Target, an ankyrin repeat domain-containing protein from Bacillales (possibly a single domain): MAAEKADVFTLARFGDYESFKKRFVLEEINNKDEFGGGLLHDAIAGENFDIALFLIESGFNVNMTDEDGNTALHLIGEHPNLEVARLILNRGGDLNIKDKYGNNALWVAVFNCKSRYYDLVELFMQYNPDTTSKNKAGRSPIDFAKQVGDDKLVEMLEK

Starting design, a 65-residue minibinder: PETLAELARRFQEEDLEDVIEEQDLDEETVDAVVKVAGEIFGPLVDPDLLKMQAKRALRYVRQRR

Here is the predicted structure of the unmutated complex.
Amino acid sequence: MAAEKADVFTLARFGDYESFKKRFVLEEINNKDEFGGGLLHDAIAGENFDIALFLIESGFNVNMTDEDGNTALHLIGEHPNLEVARLILNRGGDLNIKDKYGNNALWVAVFNCKSRYYDLVELFMQYNPDTTSKNKAGRSPIDFAKQVGDDKLVEMLEK
Amino acid sequence: PETLAELARRFQEEDLEDVIEEQDLDEETVDAVVKVAGEIFGPLVDPDLLKMQAKRALRYVRQRR
């Protein structure tokens, strides 16, 4: 009897690339985990960016939303990686999809920037995202940048 | 042991998974820290986003064990 195989979503989040590839089946690429998210969501959340790149190149639905309405681009805002972000965007990733709280991916990137991840925000800006859309709390990415006093970020968001 | 206020400040400045794991925080404490962060930092915090992120971070720390 073969040993029990780890769940493919567990491998995307916590495993290594070779273990993931052994379990991965292309027909399952767009299946959702118990949280409504896909393999790409789990790979980004686990910072398994080799797996993330593989999934995107294999045809993952880059605009898939989890149960909170988050896309892979929202999760990149929490777990920045320029190579993955660029590939998602080049494959038609939509920065303007809002999660259940009205936050788009740019909001998450701006919130998580903390004077450190300006290059991710700059990359997102190249794809003409909505910088002024207010979330359910009434705040836009520009509003937040002003509130935290990050003048560099405000300037970037004003183009 | 750090206070809730100190942990709330760390949630703003550090990786959530790292803080949760380092301090061995349980769910009740994480919920309390998120609440205190909203109270202390007001407009500097998106409380819905922080709650979502903290819930996800706690789940991942537990799954690594």
């Amino acid at each position: 009897m073969a040993a029990e195989k780890a769940d493919v979503f567990t491998l995307a989040r916590f495993g290594d690339y070779e273990s993931f590839k052994k379990r991965f089946v292309l027909e399952e690429i767009n299946n959702k985990d118990e949280f409504g998210g896909g393999l790409l969501h789990d790979a980004i959340a686990g910072e398994n960016f080799d797996i993330a790149l593989f999934l995107i190149e294999s045809g993952f639905n880059v605009n898939m939303t989890d149960e909170d309405g988050n896309t892979a681009l929202h999760l990149i805002g929490e777990h920045p990686n320029l190579e993955v972000a660029r590939l998602i965007l080049n494959r038609g990733g939509d920065l303007n999809i809002k999660d259940k709280y009205g936050n788009n991916a740019l909001w998450v990137a701006v919130f998580n920037c903390k004077s450190r991840y300006y290059d991710l925000v700059e990359l997102f800006m190249q794809y003409n995202p909505d910088t002024t859309s207010k979330n359910k709390a009434g705040r836009s990415p520009i509003d937040f940048a002003k509130q935290v006093g990050d003048d560099k970020l405000v300037e970037m968001l004003e183009k | 042991p750090e206070t809730l206020a100190e942990l709330a400040r760390r949630f703003q400045e550090e990786d959530l998974e790292d803080v949760i794991e380092e301090q061995d925080l349980d769910e009740e404490t994480v919920d309390a820290v998120v609440k205190v962060a909203g109270e202390i930092f007001g407009p500097l915090v998106d409380p819905d986003l922080l709650k979502m992120q903290a819930k996800r971070a706690l789940r991942y720390v537990r799954q690594r064990r």

The target site runs from R13, F14 and F35, past acidic E67 and E78, to aromatic Y101, W107 and F111, and on to R139, Q147 and V148. All structures and outcomes here are computed, with no experiment behind them. Substitutions are in the binder, and each mutant is compared with its parent, the best design so far.

## Mutant 1

Problem: Would adopting F11->Y, P43->I and L44->Y improve predicted binding?

Solution: No, it is a setback. In the parent, F11 grazes target K114, the P43 backbone hydrogen-bonds to target R139, and L44 rests on target V148. The mutant has no reliable pose, leaving the cause unclear.

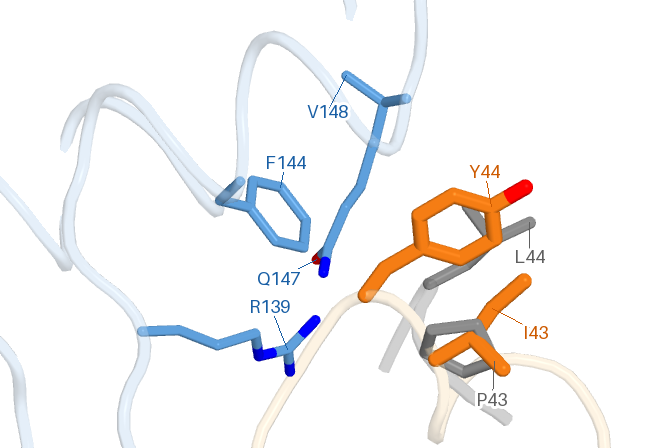
L44->Y and P43->I overlaid on the parent's pose near target R139 and V148, with old side chains gray, new ones orange and target residues blue. Throughout, dashed lines are the polar contacts of just the one model drawn; the text goes by what most predictions agree on, which may be fewer bonds.

## Mutant 2

Problem: Is the D46->V, Y60->R mutant predicted to be a stronger or weaker binder?

Solution: Weaker, with uncertain placement. Valine cannot reproduce D46's side-chain hydrogen bonding, which involves target W107 and N135. Y60 lies against target R13, F14 and A45, where arginine might meet charge repulsion.

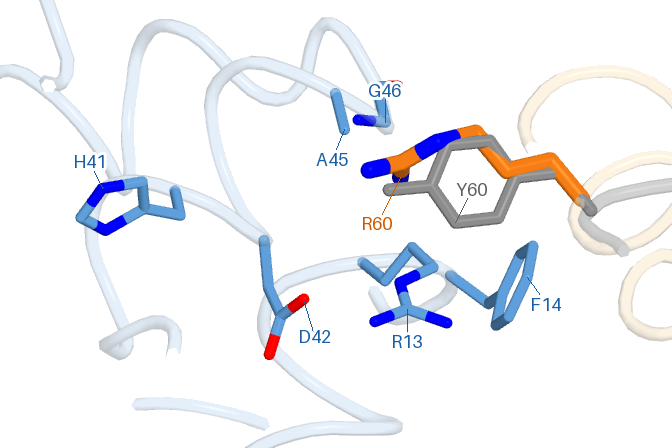
Y60->R overlaid on the parent's pose near target R13, F14 and A45.

## Mutant 3

Problem: Does the Y60->Q, R64->H mutant lose or gain predicted affinity?

Solution: It loses affinity in the model, and no dependable pose emerges. Both original residues touch target F14, so the replacements may cover that ring less well.

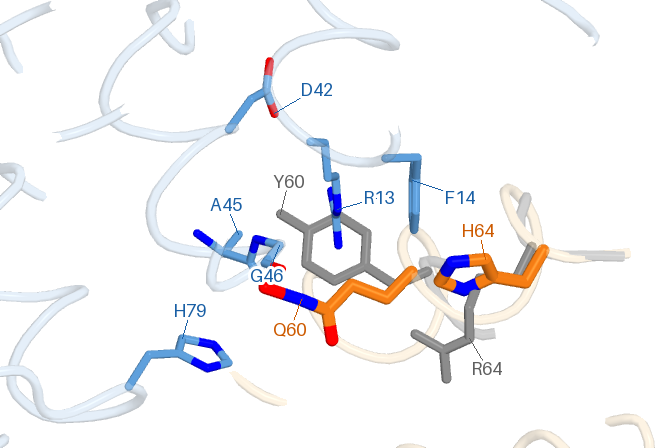
Y60->Q and R64->H near target R13 and F14.

## Mutant 4

Problem: Predicted gain, loss or no change from L44->Y and V45->T?

Solution: A large gain, making this the parent. Y44 keeps leucine's contact with target V148 and adds Q147, while T45 retains the backbone hydrogen bond to target R139. The broader ring plausibly helps, though neither substitution is tested alone.

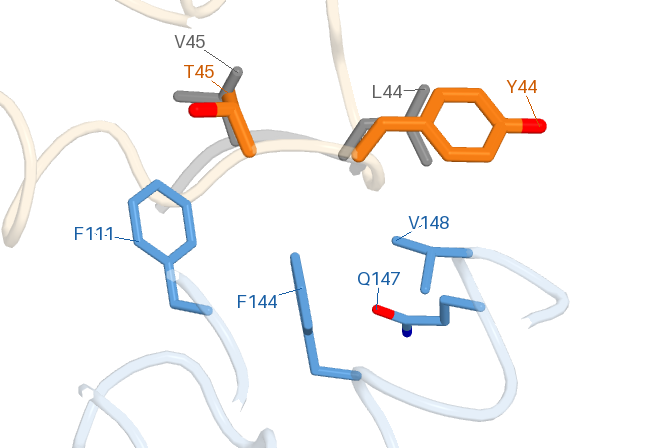
L44->Y and V45->T near target F111, Q147 and V148.

## Mutant 5

Problem: Would adopting G42->P and M52->S improve modelled binding?

Solution: No, it is a large setback, with no trustworthy pose. G42 has no steady target contact, but proline could distort its loop. M52 lies against target D68, K100 and Y101, probably beyond serine's reach.

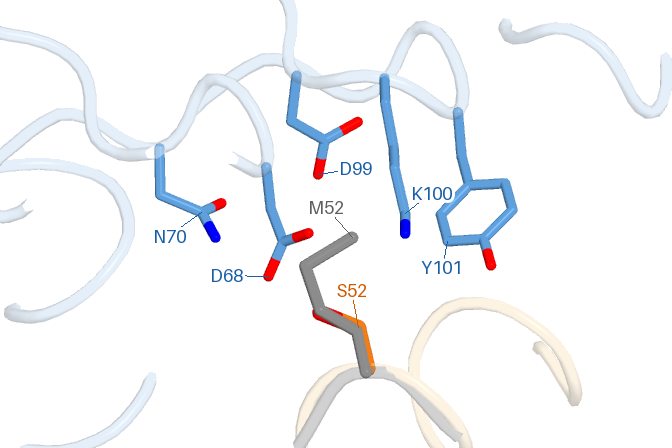
M52->S overlaid on the parent's pose near target D68, K100 and Y101.

## Mutant 6

Problem: Do Y44->S, L49->H and Y60->F make a stronger or weaker predicted binder?

Solution: A much weaker one, which cannot be placed reliably. Serine removes the ring touching target Q147 and V148, and polar histidine may suit target V108 and F111 less than leucine does. Phenylalanine removes only a hydroxyl beside target R13 and F14.

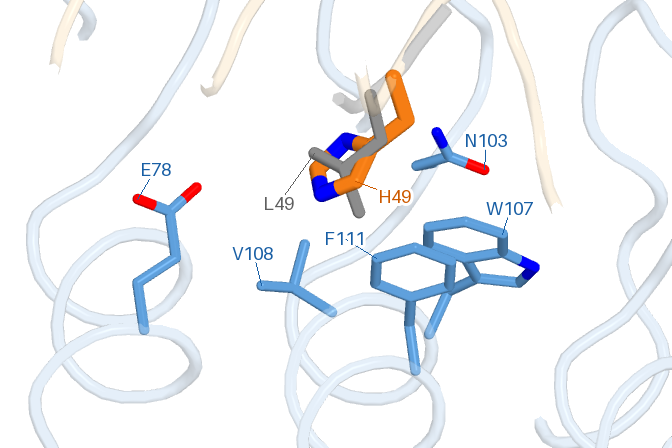
L49->H near target W107, V108 and F111.

## Mutant 7

Problem: Does computed affinity rise or fall with D48->E and R56->F?

Solution: It falls sharply, and the pose is uncertain. Glutamate lengthens the side chain touching target Y101. Phenylalanine cannot form R56's salt bridge to target E78, a likely cost.

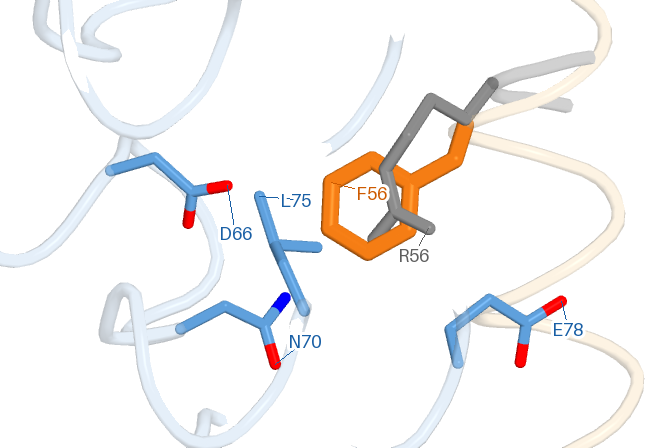
R56->F near target L75 and E78.

## Mutant 8

Problem: Predicted gain, loss or no change from T45->V, D46->N and P47->V?

Solution: A gain, and all three carry forward. V45 adds contact with target F111 and keeps its backbone bond. N46 hydrogen-bonds to target N103 instead of W107, still touching W107 and F111. V47, like proline, has no steady contact. Binder L49 gains target N103 and W107, and binder M52 gains target D99, suggesting a closer fit.

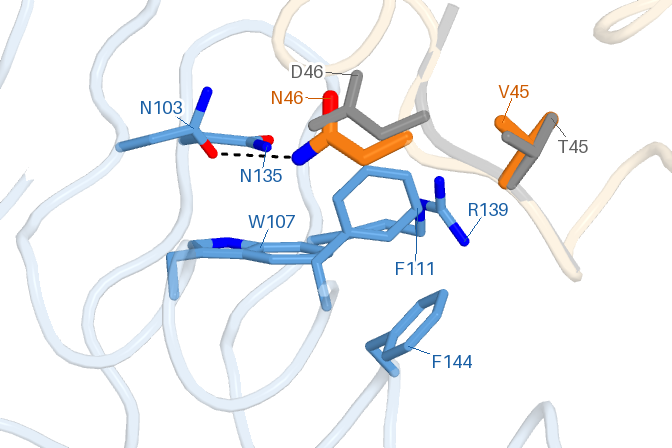
D46->N and T45->V near target N103, W107 and F111.

## Mutant 9

Problem: Would switching to the Y44->W, D48->P mutant improve predicted binding?

Solution: No, it is a large setback. The new residues still touch target V148 and Y101, respectively, but binder V45 loses target F111, and binder L49 loses target N103 and W107. The bulkier ring or the proline may displace these neighbours.

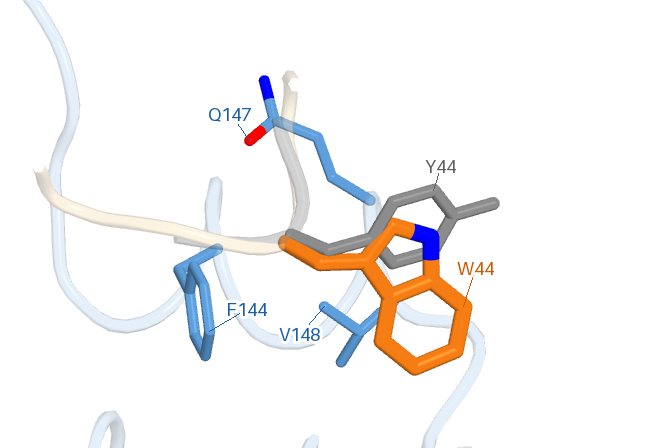
Y44->W near target F144, Q147 and V148.

## Mutant 10

Problem: Is the P43->Q, Q63->L mutant expected to be a stronger or weaker binder?

Solution: Stronger, and it becomes the parent. Q43 preserves proline's contacts with target R139 and Q147. L63 reaches target R13 and F35 as well as F14, suggesting that a nonpolar side chain suits this aromatic patch. Binder K55 also gains a salt bridge to target E67.

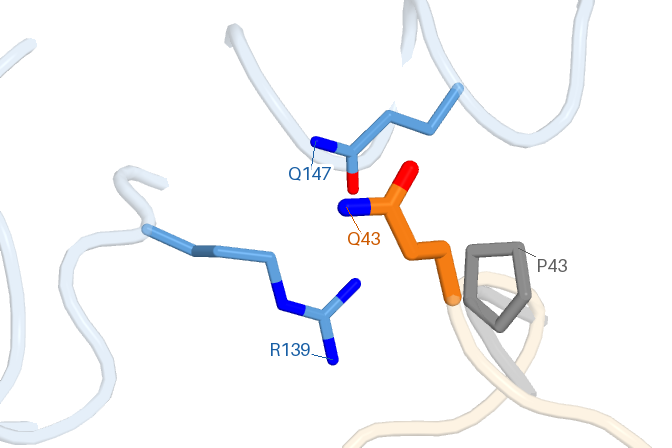
P43->Q near target R139 and Q147.

## Mutant 11

Problem: Is predicted affinity lost or gained with Q12->L, A32->E and M52->S?

Solution: It is lost. L12 keeps the backbone bond to target K114, and position 32 has no steady contact either way. S52 gives up target D68 and Y101 and only brushes N70. The K55 bridge to target E67 and the L63 contact with target F35 also disappear.

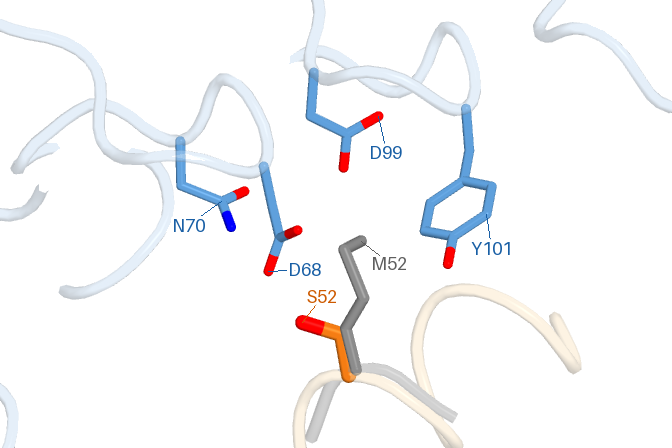
M52->S near target D68, N70 and Y101.

## Mutant 12

Problem: Computed gain, loss or no change from Q12->N and R64->M?

Solution: A large loss, without a reliable pose. In the parent, Q12 bonds to target K114 through backbone and R64 leans on target F14. These contacts do not explain so large a drop.

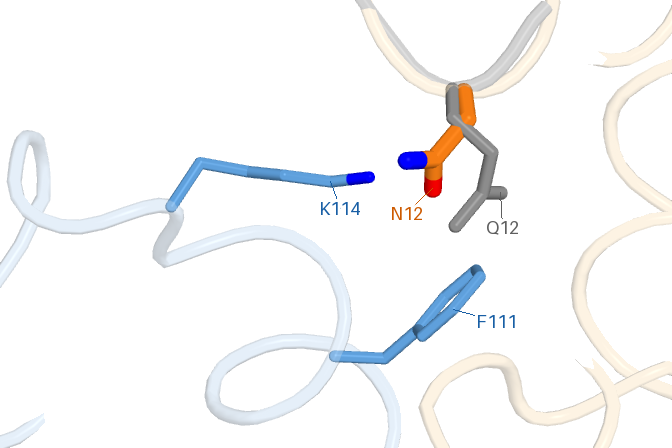
Q12->N overlaid on the parent's pose near target F111 and K114.

## Mutant 13

Problem: Would adopting D48->S, R56->M and R64->Y improve predicted binding?

Solution: No, it is a large setback, with placement unresolved. R56 touches target L75 and pairs with target E78, and methionine lacks the charge for that pairing. The other substitutions may disturb contacts with target Y101 and F14.

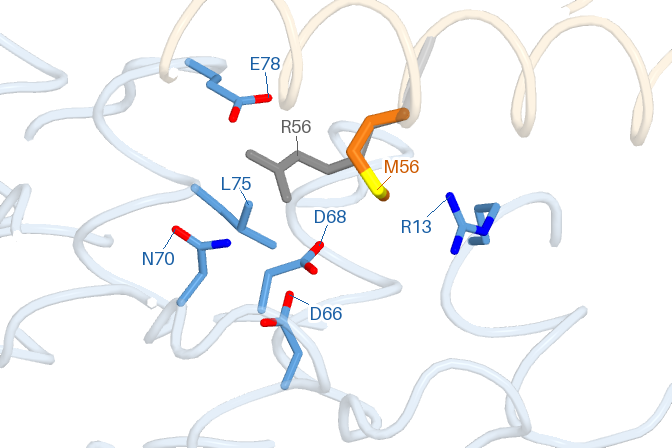
R56->M overlaid on the parent's pose near target L75 and E78.

## Mutant 14

Problem: Do Q53->R, R56->S and Y60->E give a stronger or weaker modelled binder?

Solution: A much weaker one, lacking a credible pose. The changes remove R56's salt bridge and endanger Q53's hydrogen bond to target N112 and Y60's contact with target F14. Arginine at 53 does not rescue the combination.

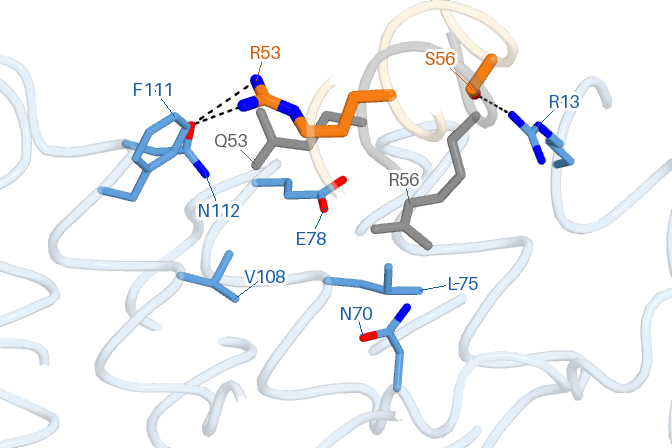
Q53->R and R56->S near target E78, F111 and N112.

## Mutant 15

Problem: Does the Y44->L, R56->F mutant lose or gain predicted affinity?

Solution: It loses heavily, with no convincing pose. Leucine touches target V148 in the starting design, as tyrosine does in the parent, so the missing charge opposite target E78 is the likelier cause, though both may matter.

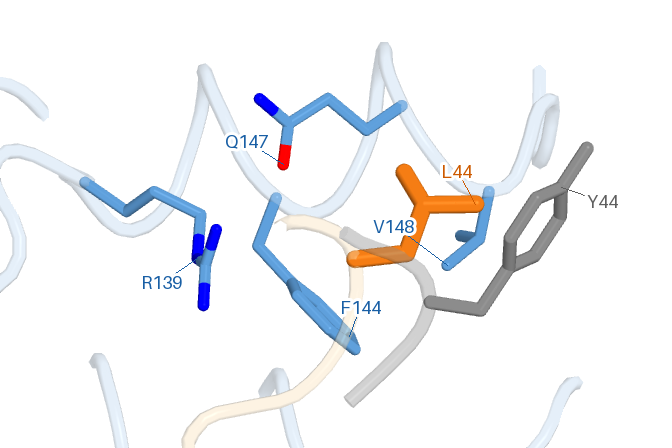
Y44->L overlaid on the parent's pose near target Q147 and V148.

## Mutant 16

Problem: Predicted gain, loss or no change from Q12->E, R59->K and Y60->L?

Solution: Essentially no change, so the parent stays. E12 adds a salt bridge to target K114. K59 still touches target F35, shedding both arginine's unfavorable approach to target R13 and its bridge to target E67. L60 keeps target F14 and trades R13 for A45. Binder K55 loses bridges to target E67 and D68. These effects may cancel.

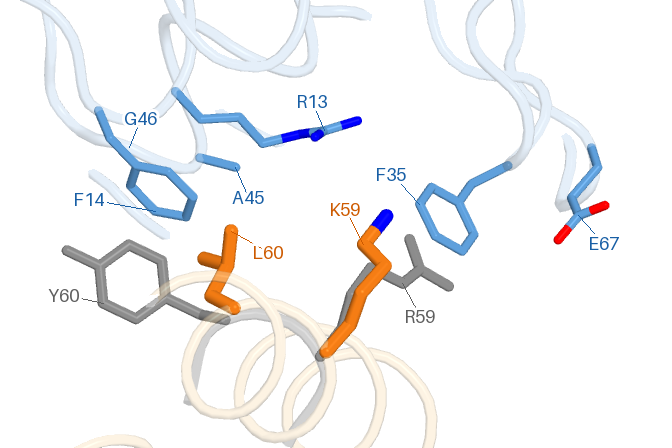
Y60->L and R59->K near target R13, F14, F35 and E67.

## Mutant 17

Problem: Would adopting Q12->L, M52->S and Y60->M improve predicted binding?

Solution: Yes, it is an improvement, and all three are kept. M60 adds target A45 to tyrosine's contacts with target R13 and F14. L12 and S52 behave as in mutant 11, while binder K55 loses its bridges and binder Q53 loses target F111. Flexible methionine may outweigh these losses, but mutant 11 also carries A32->E, so the comparison does not isolate it.

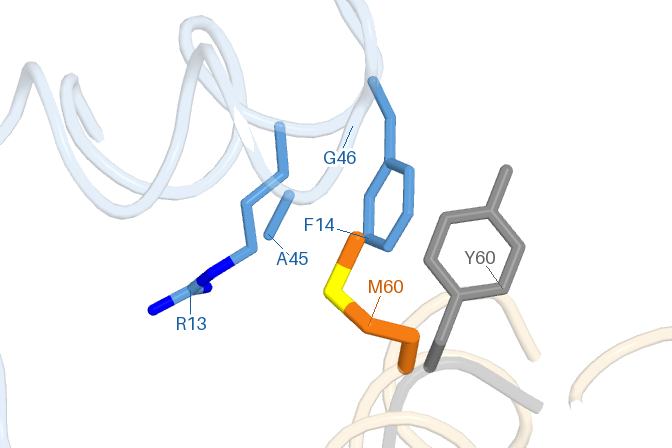
Y60->M near target R13, F14 and A45.

## What the target wants

Mutant 17 is the best design overall, with a confidently predicted interface far better than the starting one.

Final sequence: PETLAELARRFLEEDLEDVIEEQDLDEETVDAVVKVAGEIFGQYVNVDLLKSQAKRALRMVRLRR

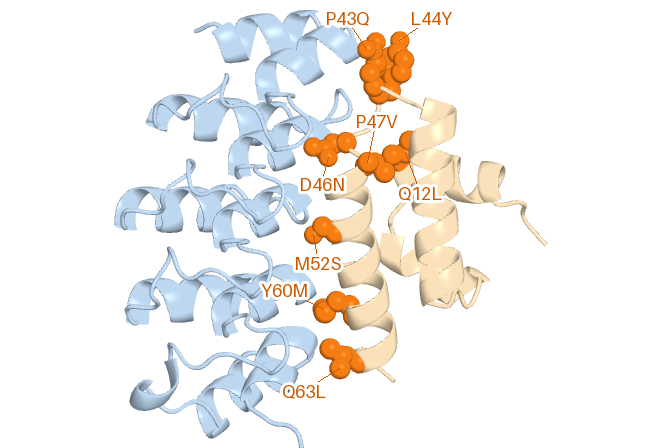
The final complex, with the target pale blue, the binder pale orange and side chains changed from the start as orange spheres.

The predictions favor an interface carried by the binder's 43–46 loop and fourth helix, although substitutions come in groups and individual preferences remain inferences. In the loop, they favor backbone hydrogen bonds from 43 and 45 to target R139, tyrosine at 44 against target V148, and asparagine at 46 bonding to target N103. Nonpolar V45, L49 and L50 cover target F111.

Along the helix, they favor glutamine at 53 for target N112, arginine at 56 for target E78, and nonpolar M60 and L63 alongside R64 around target F14. Binder positions 12 and 52 can accept leucine and serine in a suitable combination.

The predictions argue most consistently against replacing binder R56, since every mutant lacking it fares far worse. They also disfavor combinations that put proline at 42 or 48, histidine at 49, or a charged residue or glutamine at 60, and those that replace Y44, D48 or R64.